Interviewer: The target is a CdiI immunity protein domain-containing protein: MREIRFFPDWGRKEPLWESDAYDYAVRGSDLSISPQLQADLRSYMRFWHEHFHEEDEWDSVLSKNHFSDEGSRLIRELSEQLKGCAVIVDERDEYARE

The starting binder is a nanobody, numbered sequentially along its chain: QVQLQESGGGLVQPGGSLRLSCAASGFTFRKSIMSWVRQAPGEGREWVSSITARSGRTYYADSVKGRFTIARDNVKNTLYLLMDSLKSDDTAVYYCAKNEDGPSPVEEFEYWGQGTQVTVSS

In silico complex, binder last:
């Protein structure tokens, strides 16, 4: 069963990561998930790129809370749509640092 | 204008070591996934290694795992490749590369440096 890691980082359009080799960057279009969920994953990263800044981090508490809530919703939806195919590992806290 | 300039290549004996550098400008280096790609004579380009922007995760081709180390200095906008235990099969031109969403396929990398020659003479 695949293990797909979920966390944001610069340079990615989707927050999905897998192996330690060539295929480390997972694209939502390569998964058996709905087009809406694919779009939501990209919007999640777009929001992060727009509202999370290296020096000040989040531009507002509202942005931070929205991102946290949306991340949790996306992990739940991914887990549901990929049930039996993949496990989603939430790594947001391990890589959320200043 | 994105610019990538590799250096540090040379001639080395098998089992030797080299450190490659790539000076980057014209883009926000610290917010980019950076990669090394190599091309041996008469061969296609082969992905070697990538490093993430913030999380510091590193990824390696099986052929170099355990021997090569990728690193970055976001203050100096410089990417490094530390190569140990070099073999004749590592002989290639090494390129610093940038892509918007990871390194797959190699042909989709938008920006490349001029390359630096590494020759491992056996």
């Amino acid at each position: 069963m695949r293990e797909i890691r979920f966390f944001p980082d610069w340079g990615r359009k989707e927050p999905l990561w897998e192996s330690d080799a060539y295929d480390y960057a997972v694209r939502g279009s390569d998964l058996s998930i709905s087009p809406q969920l694919q779009a939501d994953l990209r919007s999640y990263m777009r929001f992060w790129h727009e509202h999370f800044h290296e020096e000040d981090e989040w531009d507002s508490v509202l942005s931070k809370n929205h991102f946290s809530d949306e991340g949790s919703r996306l992990i739940r939806e991914l887990s549901e749509q990929l049930k039996g195919c993949a496990v989603i590992v939430d790594e947001r806290d391990e890589y959320a640092r200043e | 204008q994105v610019q990538l300039q590799e250096s540090g290549g040379g001639l080395v004996q098998p089992g030797g070591s080299l450190r490659l550098s790539c000076a980057a400008s014209g883009f926000t280096f610290r917010k980019s996934i950076m990669s090394w790609v190599r091309q041996a004579p008469g061969e296609g380009r082969e992905w070697v290694s990538s490093i993430t922007a913030r999380s510091g995760r590193t990824y390696y081709a099986d052929s170099v795992k355990g021997r090569f180390t990728i690193a970055r200095d976001n203050v100096k906008n410089t990417l490094y490749l530390l190569m140990d235990s070099l073999k004749s099969d590592d002989t290639a031109v090494y390129y610093c590369a940038k892509n918007e969403d990871g390194p797959s396929p190699v042909e989709e990398f938008e920006y490349w440096g001029q390359g630096t020659q590494v020759t491992v003479s056996s």

Where do they meet?

Designer: Mostly on target loops. The binder's CDR2 sits against target D9, W10 and W17, CDR1 reaches target W10 through R12 and E54, and CDR3 lies by target R12, K13 and Y24. All structures and outcomes here are computed predictions, untested by experiment.

Interviewer: If the P103S/S104I variant were built, would it bind better than our starting baseline?

Designer: Most likely, yes: it is predicted to be far better and becomes the baseline. In CDR3, P103 rests on target Y24, while S104 only grazes target Y22 and R27. Afterwards, S103 hydrogen-bonds to target R27 and I104 lies against both tyrosines. The backbone of binder D101 also gains hydrogen bonds to target G11 and R12. Covering aromatic rings with a hydrophobic side chain plausibly helps, though neither substitution is tested alone.

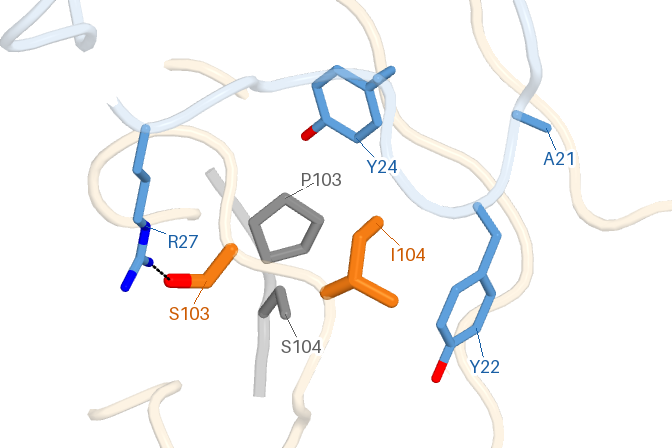
P103S/S104I, with old side chains gray, new ones orange, and target A21, Y22, Y24 and R27 blue. Dashes in these pictures mark polar contacts in a single prediction; the text counts only contacts that most of the models share.

Interviewer: How does S50W change binding?

Designer: It sharply erodes predicted binding. S50, in CDR2, touches target Y24 and hydrogen-bonds to it. Tryptophan contacts target W17 and Y24 but gives up that bond, and binder Y59 loses its contact with the tyrosine. The spot probably suits something small and polar.

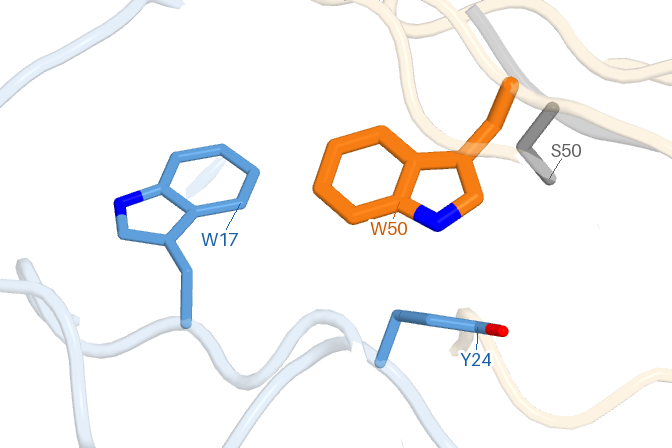
S50W beside target W17 and Y24.

Interviewer: True or false: R54K/R57H would outperform the baseline.

Designer: False, it is expected to do far worse. In CDR2, R54 forms salt bridges with target E57 and E94, and R57 with target E91. The replacements still touch nearby aromatic rings, but those bridges disappear. Lysine keeps the charge, so arginine's reach and shape may matter, although this design cannot separate the two substitutions.

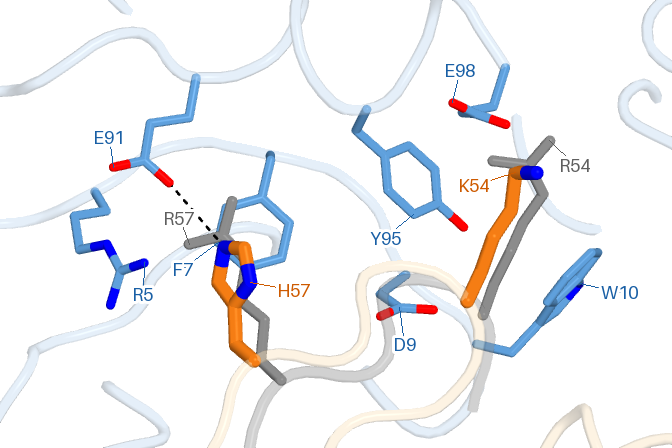
R54K/R57H among target F7, D9, W10, E91 and Y95.

Interviewer: Does binding survive R54N intact?

Designer: No, it is predicted to weaken. Asparagine keeps the backbone hydrogen bond to target D9 and the contact with target W10. It loses the salt bridges, the contact with target F52 and a hydrogen bond to target Y95, probably because it is short and neutral.

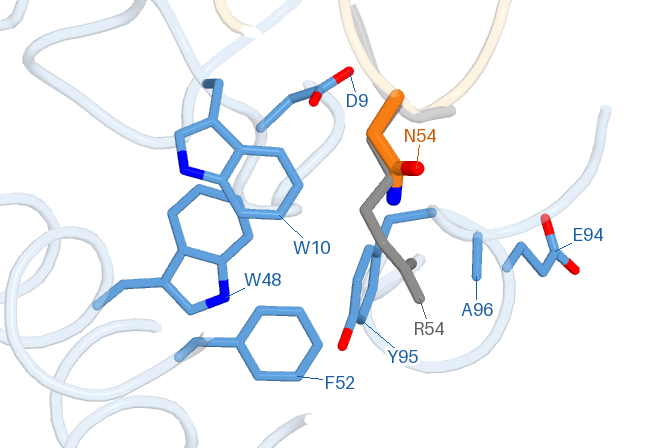
R54N near target D9, W10, F52, E94 and Y95.

Interviewer: Good or bad for binding: S50I?

Designer: Very bad, by prediction. Isoleucine lacks the hydroxyl that serine offers target Y24, and its branching may crowd the ring. That remains an inference, since this design cannot be placed reliably on the target.

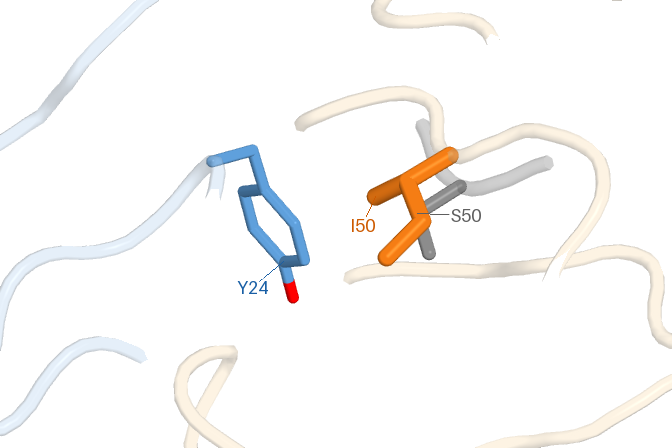
S50I beside target Y24.

Interviewer: Would K31L/R54G be expected to raise or lower binding relative to the baseline?

Designer: Lower it greatly, most likely. K31, in CDR1, and R54 both lean on target W10, and glycine removes everything the arginine side chain supplies. The modelled arrangement is too uncertain to show new contacts or apportion the loss.

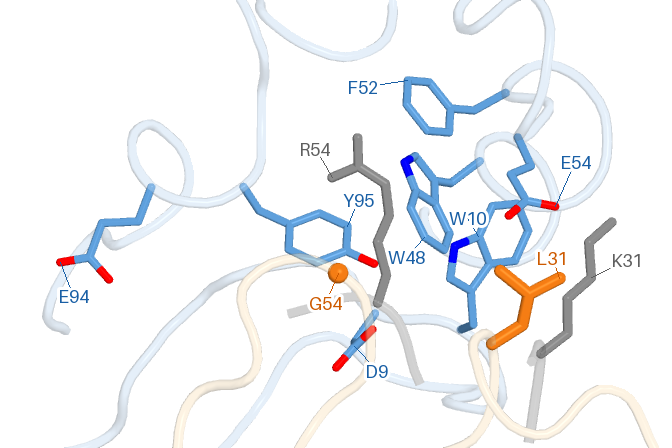
K31L/R54G near target D9, W10, F52 and E54.

Interviewer: Assuming S55I were built, would it beat the baseline?

Designer: Probably not; it is predicted to fall short. S55, in CDR2, hydrogen-bonds to target D9 through both backbone and side chain. Isoleucine keeps the backbone bond and adds contact with target F7, D9 and Y95, which apparently does not repay losing a hydroxyl beside the carboxylate.

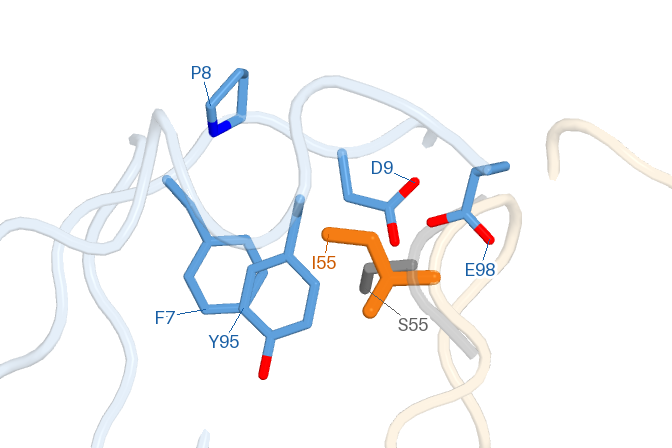
S55I beside target F7, D9 and Y95.

Interviewer: Briefly, what does T52S do to binding?

Designer: It erodes computed binding severely. Either residue at this CDR2 position hydrogen-bonds to target D9 and touches target W17, so the local contacts don't explain it. Farther off, binder D101 loses its backbone bond with target G11 and its packing against target R12. Perhaps threonine's methyl group helps seat the binder.

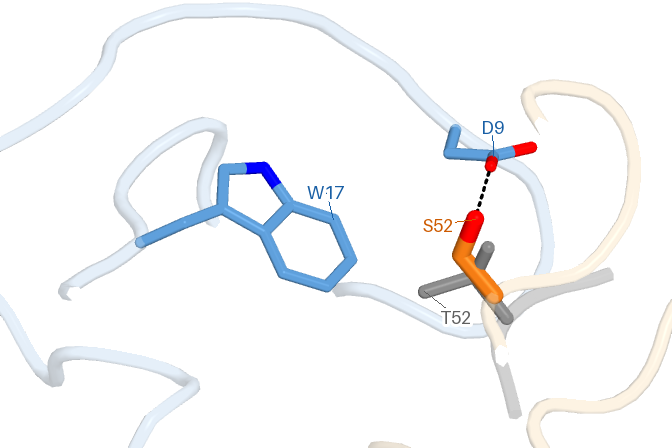
T52S beside target D9 and W17.

Interviewer: True or false: R57L/G102D would bind better than the baseline.

Designer: False, it is predicted to underperform badly. L57 touches target F7 and W17 but cannot form the salt bridge to target E91. In CDR3, D102 trades glycine's backbone bond to target Y24 for a salt bridge with target R12 and a bond to the backbone of target K13. The binder shifts, and its S50 loses hold of target Y24. Either substitution could be responsible.

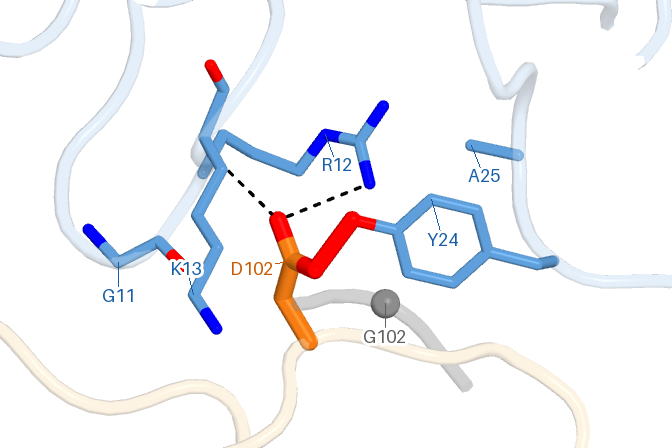
G102D near target R12, K13 and Y24.

Interviewer: Does binding come through R54T intact?

Designer: No, modelled binding weakens greatly. Threonine stays against target W10 and adds a side-chain hydrogen bond to target D9, yet forfeits the salt bridges and the contact with target F52. Lost reach and charge again seem likely causes, though the contacts don't explain why it costs more than asparagine.

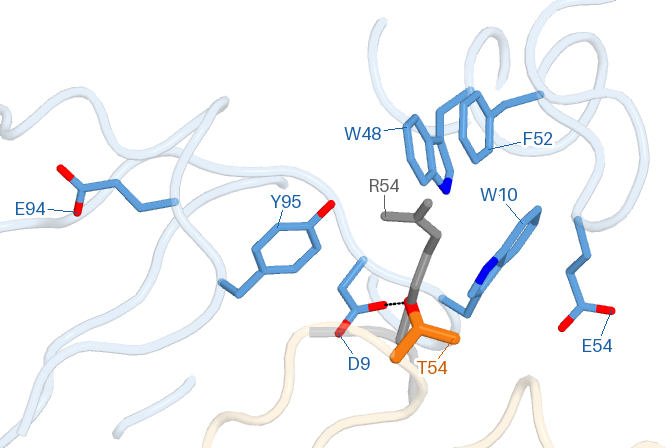
R54T near target D9, W10, F52 and E94.

Interviewer: Is N99D/I104S good or bad for binding?

Designer: Bad, by a wide predicted margin. In CDR3, N99 brushes target Y24, whereas D99 finds no lasting partner. S104 gives up isoleucine's packing against target Y22 and Y24 and only skims target D23. Binder S50 also loses its bond to target Y24. This fits a need for hydrophobic bulk at 104, but the added charge may contribute.

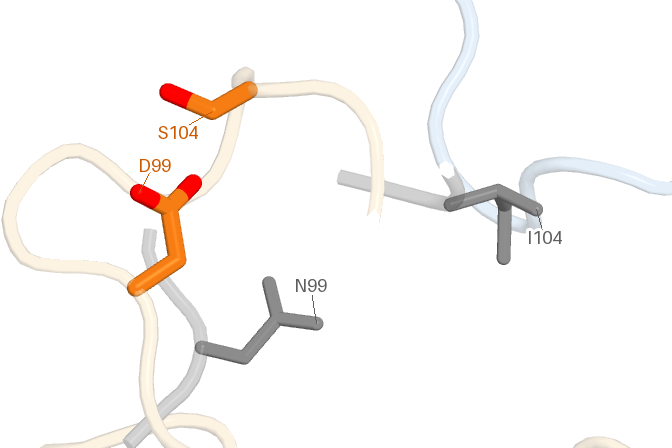
N99D/I104S, with the old binder laid onto the new pose and no target residue near enough to draw.

Interviewer: Should we expect I33F/A53L to raise or lower binding?

Designer: The prediction is much lower binding. I33, in CDR1, fits against target G11 and R12, and A53, in CDR2, against target W10. Both replacements are larger and may not fit, but no dependable pose emerges to confirm that.

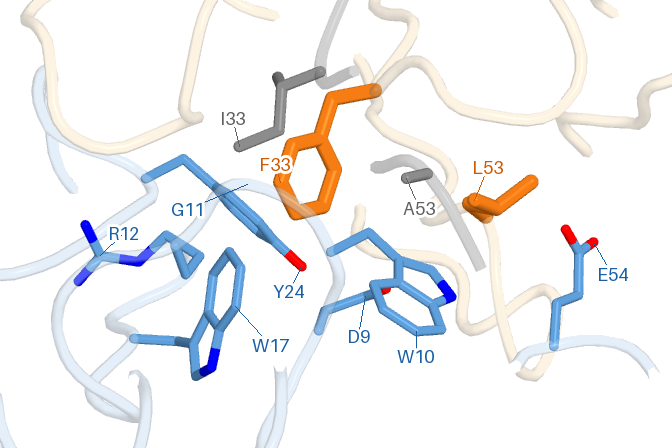
I33F/A53L among target W10, G11, R12 and W17.

Interviewer: If A53T were built, would it beat the baseline?

Designer: Most likely, yes. It is predicted to bind better and becomes the baseline, with P103S/S104I retained. Threonine keeps alanine's contact with target W10 and adds hydrogen bonds to target D9 and the backbone of target W10. Binder D101 gains a salt bridge to target R27, while binder R54 loses its bond to target Y95. A compact side chain with a hydroxyl seems to suit this loop's polar groups.

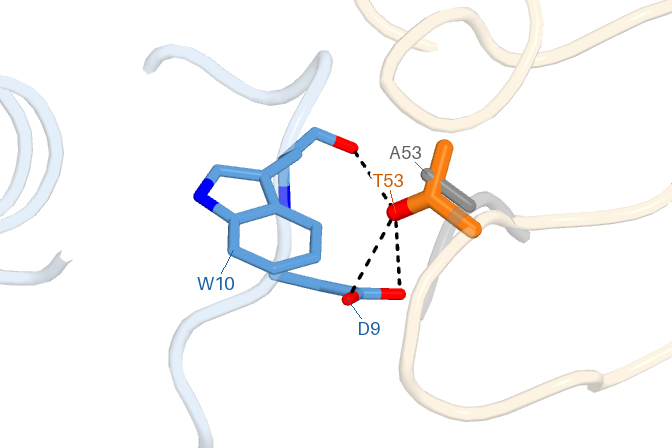
A53T beside target D9 and W10.

Interviewer: In short, how does R54D change binding?

Designer: It cuts predicted binding steeply. In this baseline, R54 lies against target W10 and F52 and pairs with target E57. Aspartate is short and would bring negative charge near target D9 and E57. Repulsion is plausible, but the new pose is too uncertain to read.

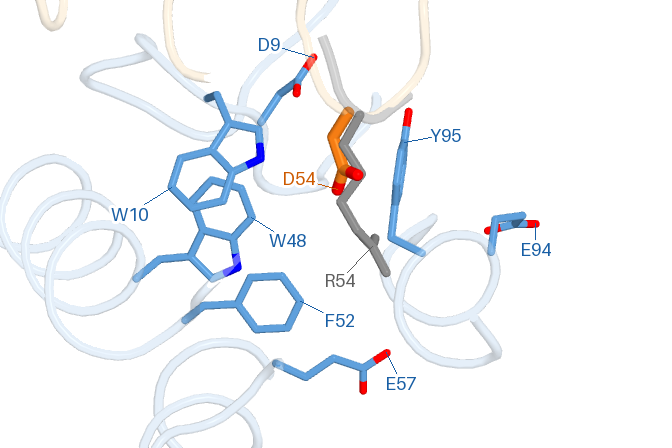
R54D near target D9, W10, F52 and E57.

Interviewer: True or false: T53L/S103V would outperform the baseline.

Designer: False, it is expected to fall far behind. Leucine cannot make threonine's side-chain hydrogen bonds to target D9 and W10, while S103 now only brushes target Y24 and R27. As with the earlier design carrying L53, no trustworthy pose results. That casts suspicion on leucine, though neither design isolates it.

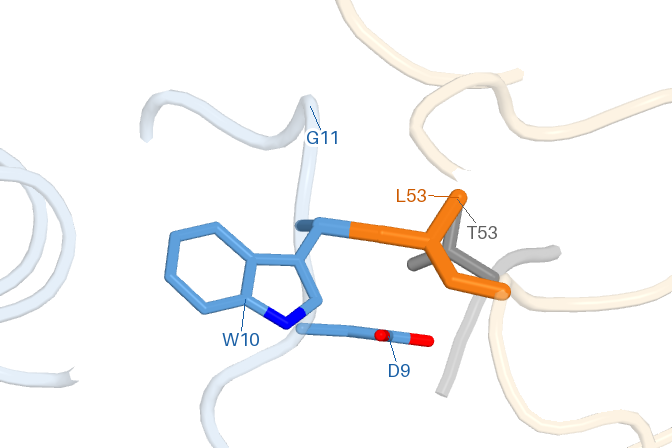
T53L beside target D9, W10 and G11.

Interviewer: Does binding survive D101W intact?

Designer: No, it is predicted to weaken sharply. D101, in CDR3, forms salt bridges with target R12 and R27 and hydrogen-bonds to the backbone of target G11 and K13. Tryptophan merely rests against target R12, K13 and H49. This basic patch appears to need an acidic partner.

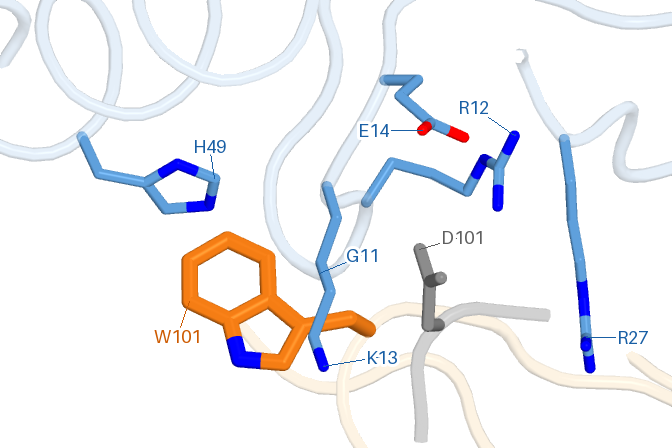
D101W among target R12, K13, R27 and H49.

Interviewer: Which design is best overall?

Designer: A53T/P103S/S104I, predicted to bind far better than the start, with a confidently modelled interface: QVQLQESGGGLVQPGGSLRLSCAASGFTFRKSIMSWVRQAPGEGREWVSSITTRSGRTYYADSVKGRFTIARDNVKNTLYLLMDSLKSDDTAVYYCAKNEDGSIPVEEFEYWGQGTQVTVSS

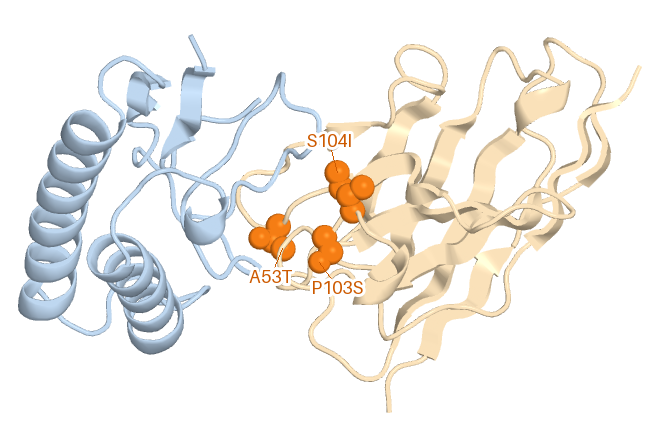
The final complex, with the target pale blue, the binder pale orange and the A53T/P103S/S104I side chains as orange spheres.

Interviewer: What does this target want from a binder?

Designer: The predictions favor compact hydroxyl-bearing residues around target D9, W10 and W17: threonine at binder positions 52 and 53, and serine at 55. They favor arginine at 54 and 57, lying along aromatic rings and reaching glutamates, and aspartate at 101, facing target R12 and R27. Around target Y24, they favor a small polar S50 and a hydrophobic I104, the latter introduced together with S103.

They disfavor bulk at binder position 50, shortening R54 or reversing its charge, and trimming T52 to serine. They also disfavor trading the polar interactions at 55 or 101 for hydrophobic contact. Larger residues at 33, 53 and 102, such as phenylalanine, leucine and aspartate respectively, look risky, though that evidence, like the evidence for R57, comes only from paired substitutions.